# Refining a minibinder against a DUF4440 protein

The target is a DUF4440 domain-containing protein from Pseudomonadota, and the sequence shown may be just one domain of it.

Target: MTSLALALALASPLAFGHGNEKHKPSQVEAGRETAGAEQTIPPESADAVAVLERFSAALSAGDLTGVGAELDPAVLILESGGAERSRDEYLGGHAKHDAEFLKAAHITLKRRTAQASGDLVWVGSESEIHASKDDKMLMISSTETAILRKTVQGWKIVHLHWSSRAQR

Starting binder, a helical protein of 72 residues: SRQRREHYELVDALMEVYGLTDEEKKKFLDVVDDLVAYGIYLSPSTLADAIKKIQAGTLTKEDREEYFRAGQ

The predicted pose of the binder on its target:
């Protein structure tokens, strides 16, 4: 019986020239970065902005339950001339495409502005989306207007408008 | 128009990133052209969904009808 843990460390080098290292586990998730963003968030808007950020993080992580938790049942979502007119309509189709697309992307918030008016907060967000496959890359400029309403259950998203274009 | 030009720039970039064959590009552009003729500009995520279905050979007439409804 030996207490020589050092011998175990020395006995392992032969087969371990191979790169079987796992990449860091935290780097396999969808990447959403907000820390560098230019943000103008008045204190009275902060709780609503936190709801919007939970929504955005859930969507980019593919967590459709988390996405739905932040949406009003009658949410209006507009994009490129199309619409979903309820939470269930968005979750039943468009949200699945968004989640699948964003899960493989790196999203960087660039700018966010919020303003409160009564029981409403509007939030404008500008982001860049890096979509890559193999060694090819697409950069997308994405803009978002969100309107949130204060309810007895807290702040809920009642409107979203998205616009996107490819960067050159 | 600017919106139309920018949409086709996105379409082109997606076709390149997903590595569509010439045959797949033709099928995808047929879908996109039909929608644009009605003023419908699919989101990046829905365009990617259409591409994946074309690459898998699973794009249906019902899928194309859904794209029109989503754009209405």
């Amino acid at each position: 019986m030996t207490s020589l843990a050092l011998a175990l460390a020395l006995a392992s080098p032969l087969a371990f020239g191979h790169g079987n290292e796992k990449h860091k586990p935290s780097q396999v998730e969808a990447g959403r970065e907000t820390a560098g963003a230019e943000q103008t968030i008045p204190p009275e808007s902060a709780d609503a902005v936190a709801v919007l950020e939970r929504f955005s993080a859930a969507l980019s992580a593919g967590d459709l339950t988390g996405v739905g938790a932040e949406l009003d049942p009658a949410v209006l979502i507009l994009e490129s001339g199309g619409a979903e007119r309820s939470r269930d309509e968005y979750l039943g189709g468009h949200a699945k495409h968004d989640a699948e697309f964003l899960k493989a992307a790196h999203i960087t918030l660039k700018r966010r502005t919020a303003q409160a008016s009564g029981d409403l907060v509007w939030v404008g967000s500008e982001s860049e989306i890096h979509a890559s496959k193999d060694d090819k890359m697409l950069m997308i400029s994405s803009t978002e207007t969100a309107i949130l309403r204060k309810t007895v259950q807290g702040w809920k998203i009642v409107h979203l408008h998205w616009s996107s274009r490819a960067q050159r | 128009s600017r919106q139309r030009r920018e949409h086709y720039e996105l379409v082109d970039a997606l076709m390149e990133v997903y590595g569509l064959t010439d045959e797949e590009k033709k099928k995808f552009l047929d879908v996109v052209d039909d929608l644009v003729a009605y003023g419908i500009y699919l989101s990046p995520s829905t365009l990617a969904d259409a591409i994946k279905k074309i690459q898998a050979g699973t794009l249906t007439k019902e899928d194309r009808e859904e794209y029109f409804r989503a754009g209405q």

The target's site combines a helical stretch carrying H94, H97, D98, E100 and F101 with strands carrying K136, L138, I140 and R165. Binder helix 1 lies against the strands, while helix 3 meets the helical stretch.

Every structure and outcome here is a computed prediction, not a laboratory measurement. Each design makes one change to the reference, the best binder so far, which is initially the starting sequence.

## 1. R2E

The complex with R2E is likely no tighter or looser than with the reference. R2, in binder helix 1, sits near the like charge of target R165. Glutamate removes that pairing but finds no steady partner, suggesting that charge matters little here. The reference stays.

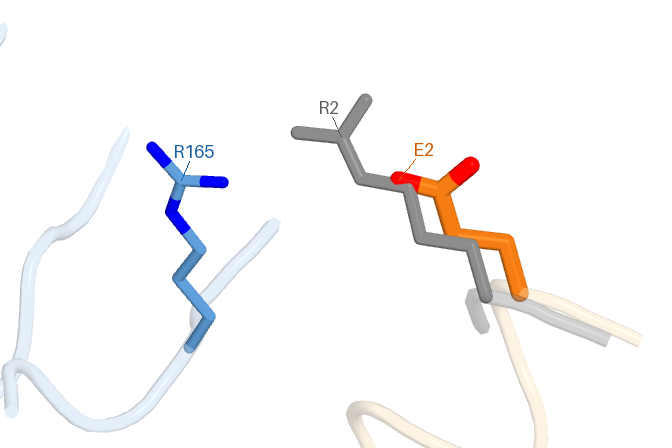
R2E near target R165, with the old side chain in gray, the new one in orange and target residues in blue. Dashes in these pictures mark polar contacts in a single prediction; a bond that most other predictions lack is treated as absent in the text.

## 2. D49E

After D49E, the predicted affinity is lower. D49, in binder helix 3, rests against target H97 and hydrogen-bonds to it. The longer glutamate keeps the packing but loses the bond. Farther away, binder R2 no longer sits near target R165, and binder E6 loses its salt bridge to that arginine. The lost bonds may contribute, and D49 is retained.

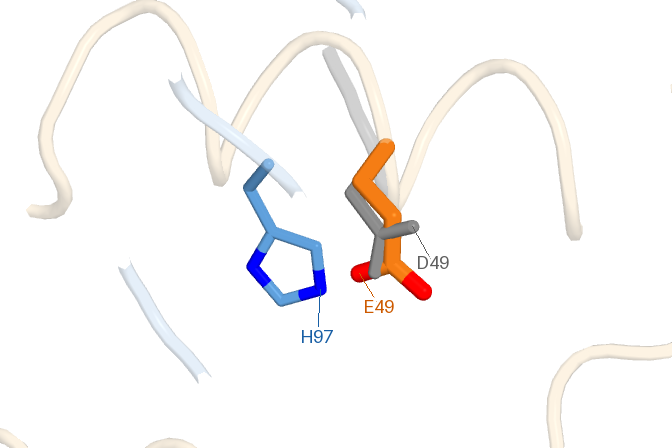
D49E beside target H97.

## 3. E9D

The E9D variant should bind about as well as the reference. E9, in binder helix 1, only grazes target A166, and the shorter aspartate brushes A166 and R168. Neither acid engages firmly, which probably explains the tie. The change is not kept.

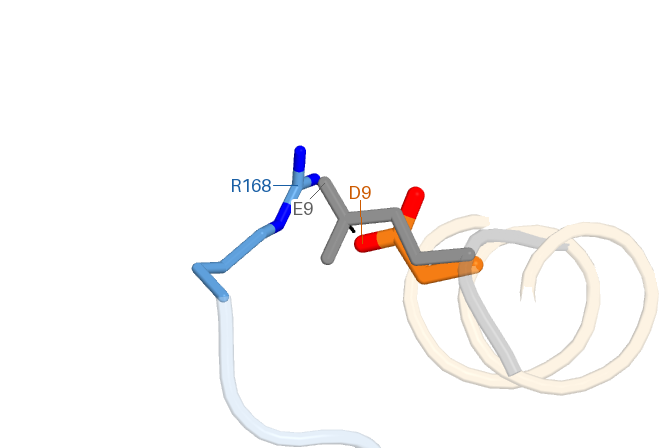
E9D near target R168.

## 4. D49L

After D49L, the binder is expected to hold the target more loosely. Leucine still lies against target H97, but its hydrocarbon side chain cannot make aspartate's hydrogen bond. Simple hydrophobic contact seems a poor substitute, so the reference stands.

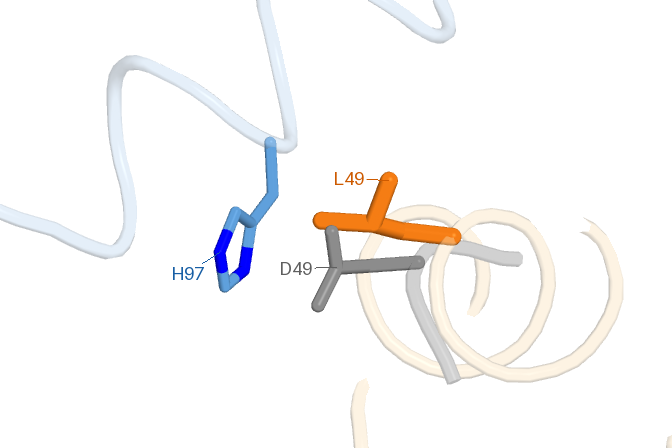
D49L beside target H97.

## 5. E6K

The complex with E6K is likely looser than with the reference. E6, in binder helix 1, forms a salt bridge with target R165. Lysine puts a positive charge beside that arginine, presumably turning attraction into repulsion. E6 stays.

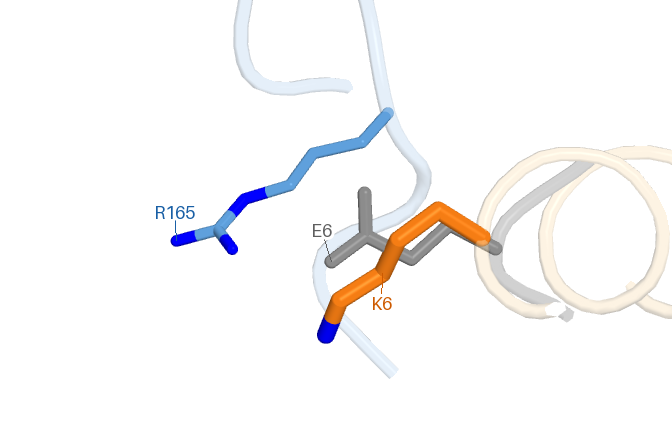
E6K near target R165.

## 6. Y41F

After Y41F, the computed affinity is about the same. Y41 sits in a binder loop and makes only glancing contact with target S80, as does phenylalanine. The tyrosine hydroxyl appears to add little, and the reference is unchanged.

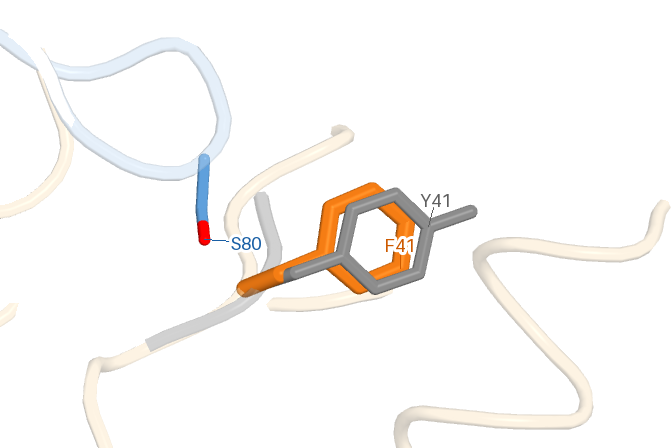
Y41F near target S80.

## 7. S45Y

The S45Y variant should bind far less tightly than the reference. S45, in binder helix 3, nestles against target H97, D98 and F101 and hydrogen-bonds to D98. With tyrosine, the prediction cannot settle on a reliable binding arrangement, so its contacts are uncertain. The ring may be too large for serine's space, and it is discarded.

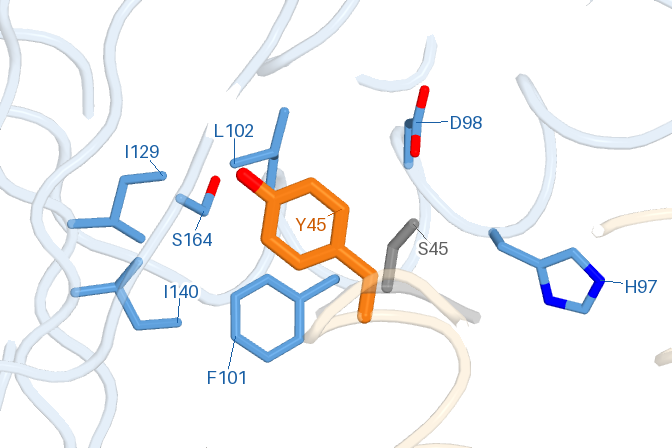
S45Y among target residues including H97, D98 and F101.

## 8. D49H

After D49H, the binder is predicted to hold the target more tightly. Histidine packs against target H97 without aspartate's hydrogen bond. Glutamate and leucine have that same contact yet fare worse, so the contacts alone do not explain the gain. A flat, polar ring may suit the neighboring histidine especially well. This design becomes the reference.

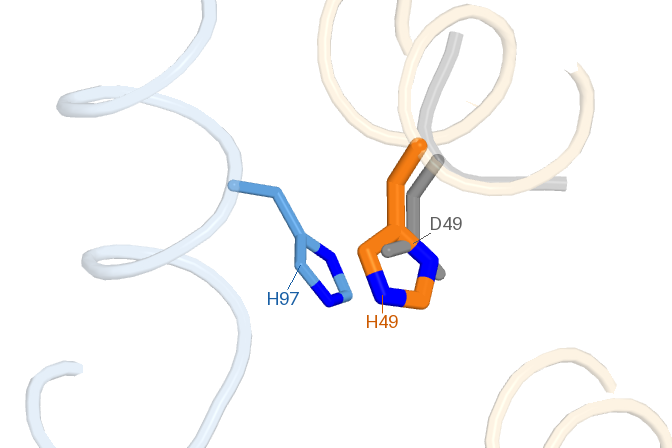
D49H beside target H97.

## 9. V17F

The complex with V17F is likely much tighter than with the reference. V17, in binder helix 1, packs against target K136, M137 and L138. Phenylalanine keeps these contacts and reaches A131, S132 and K133 as well. Its broad ring plausibly covers strand surface that valine leaves open, since even lysines offer nonpolar stems to pack against. V17F joins D49H in the reference.

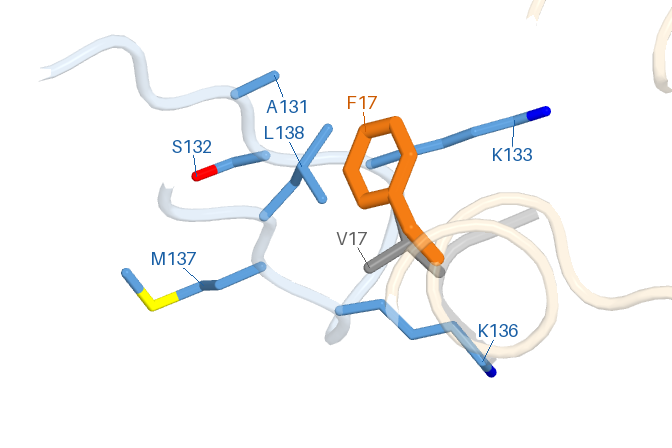
V17F against target A131, S132, K133, K136, M137 and L138.

## 10. S45H

After S45H, the predicted affinity is much lower. Histidine still touches target H97 and hydrogen-bonds to D98, but it leaves F101, meets L4 and A5, and bonds to the A5 backbone. The binder shifts, pulling its P44 away from target F101 and I140. The new contacts apparently cannot make up for that lost packing, and S45 is retained.

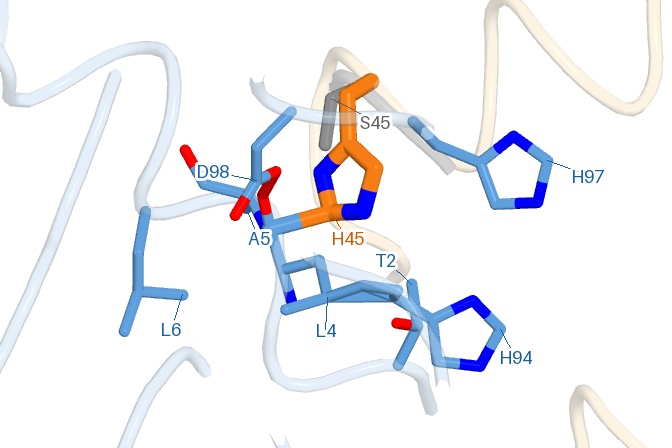
S45H among target residues including L4, A5, H97 and D98.

## 11. E66M

The E66M variant should bind about as tightly as the reference. E66, in binder helix 4, lightly touches target G93 and H97. Methionine settles against H97, but the added packing seems too modest to matter. The reference keeps E66.

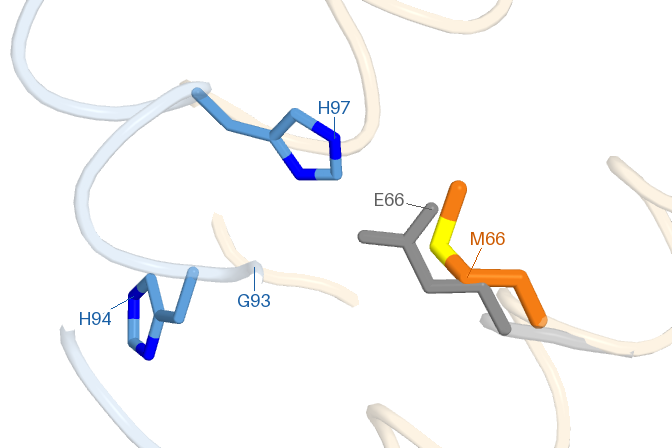
E66M near target G93, H94 and H97.

## 12. S45K

After S45K, the binder is expected to hold the target far more loosely. Lysine packs against target D98 and F101 but gives up serine's hydrogen bond and its contact with H97. Binder S43 now meets target E79, while binder P44 leaves F101 and binder K52 loses its salt bridge to target E100. As with tyrosine and histidine, size is the likely problem, even with an opposite charge nearby. S45 stays.

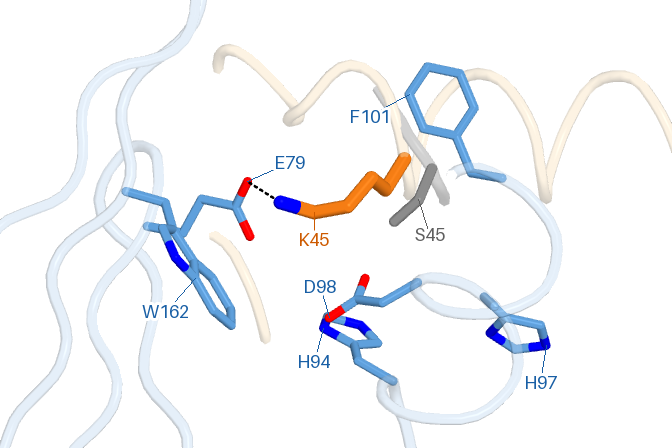
S45K among target residues including H97, D98 and F101.

## 13. L14K

The complex with L14K is likely much looser than with the reference. L14, in binder helix 1, packs against target L138. Lysine keeps that contact, and binder S45 gains a hydrogen bond to the target D98 backbone, but binder P44 and A48 both lose target F101. A charge on this hydrophobic face probably unsettles the surrounding packing. The change is dropped.

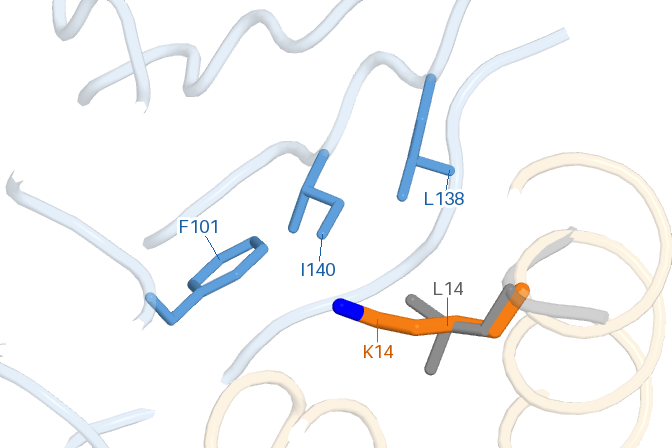
L14K near target F101, L138 and I140.

## 14. A70L

After A70L, the computed affinity is higher. A70, in binder helix 4, only skims target G82 and A83, whereas leucine reaches H94 and packs against it. Binder Q72 also gains a backbone-to-backbone hydrogen bond with target A83. The larger nonpolar side chain may anchor the end of the binder. A70L is carried forward with D49H and V17F.

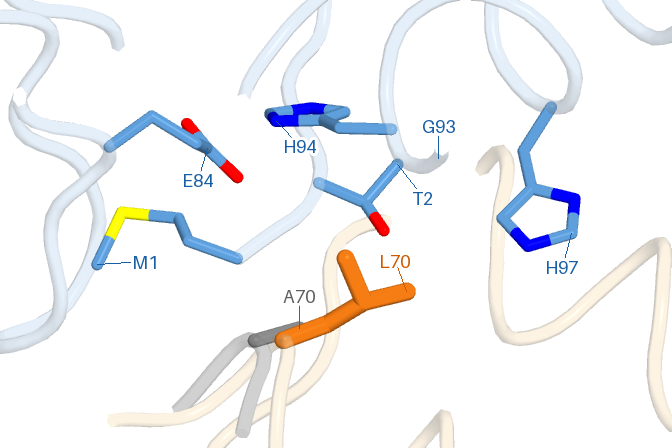
A70L near target E84, G93, H94 and H97.

## 15. S43N

The S43N variant should bind about as well as the reference. S43, in a binder loop, has slight contact with target E79 and H94. Asparagine packs against E79 and hydrogen-bonds to E79 and D98, while binder S45 gains a bond to the D98 backbone. However, the salt bridges from binder E16 to target K136 and from binder K52 to target E100 disappear. Gains and losses may cancel, and the reference stands.

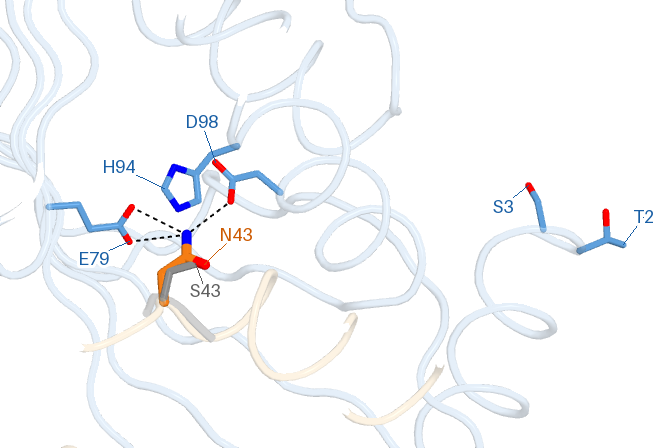
S43N near target E79, H94 and D98.

## 16. F17Y

After F17Y, the binder is predicted to hold the target about as tightly as the reference does. Tyrosine covers the same target residues as phenylalanine, A131 to K133 and K136 to L138. The ring seems to do the work, with no evident benefit from the hydroxyl. F17 stays.

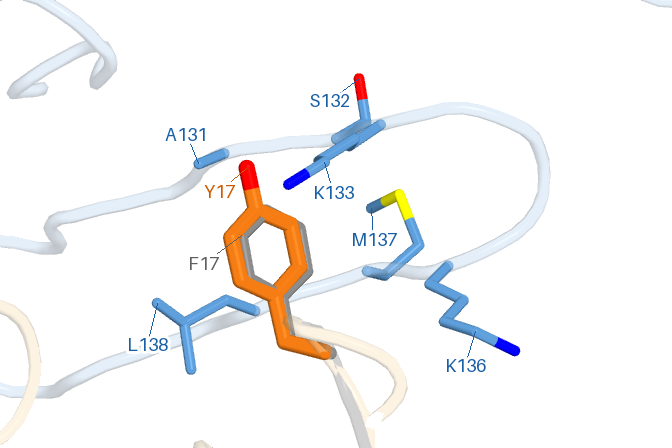
F17Y against target A131, S132, K133, K136, M137 and L138.

## What this target wants

The best binder is design 14, which combines V17F, D49H and A70L and is predicted to bind far more tightly than the starting binder, with a confidently modelled interface.

Final binder: SRQRREHYELVDALMEFYGLTDEEKKKFLDVVDDLVAYGIYLSPSTLAHAIKKIQAGTLTKEDREEYFRLGQ

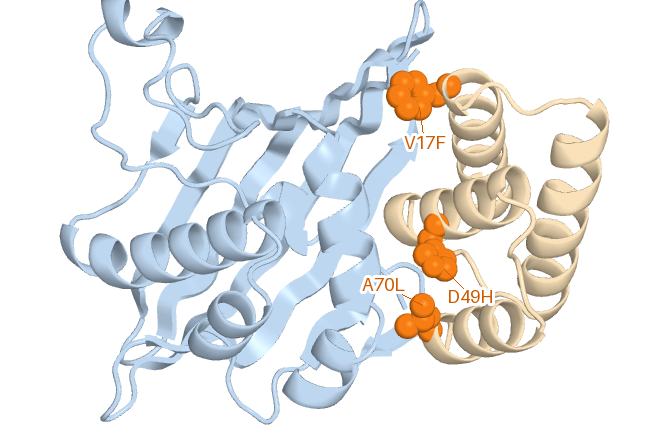
The final complex, with the target in pale blue, the binder in pale orange and the changed side chains as orange spheres.

Along binder helix 1, the predictions favor an aromatic ring at 17 to cover the target's strands, leucine at 14 against target L138, and an acid at 6 facing target R165. Binder L10 adds packing against target I140 and A166.

In helix 3, they favor a small serine at 45, bonded to target D98, with binder P44 and A48 seated against target F101. Histidine is the best residue tried at 49, beside target H97. In helix 4, leucine at 70 is preferred for reaching target H94. Salt bridges from binder E16 and K52 to target K136 and E100 complete the modelled interface, though neither position is varied here.

The predictions argue against large side chains at binder position 45, lysine at 6 or 14, and glutamate or leucine at 49. The changes tried at 2, 9, 41, 43 and 66 make little difference. Overall, they favor extra packing where there is room, provided the existing fit around target F101 is preserved.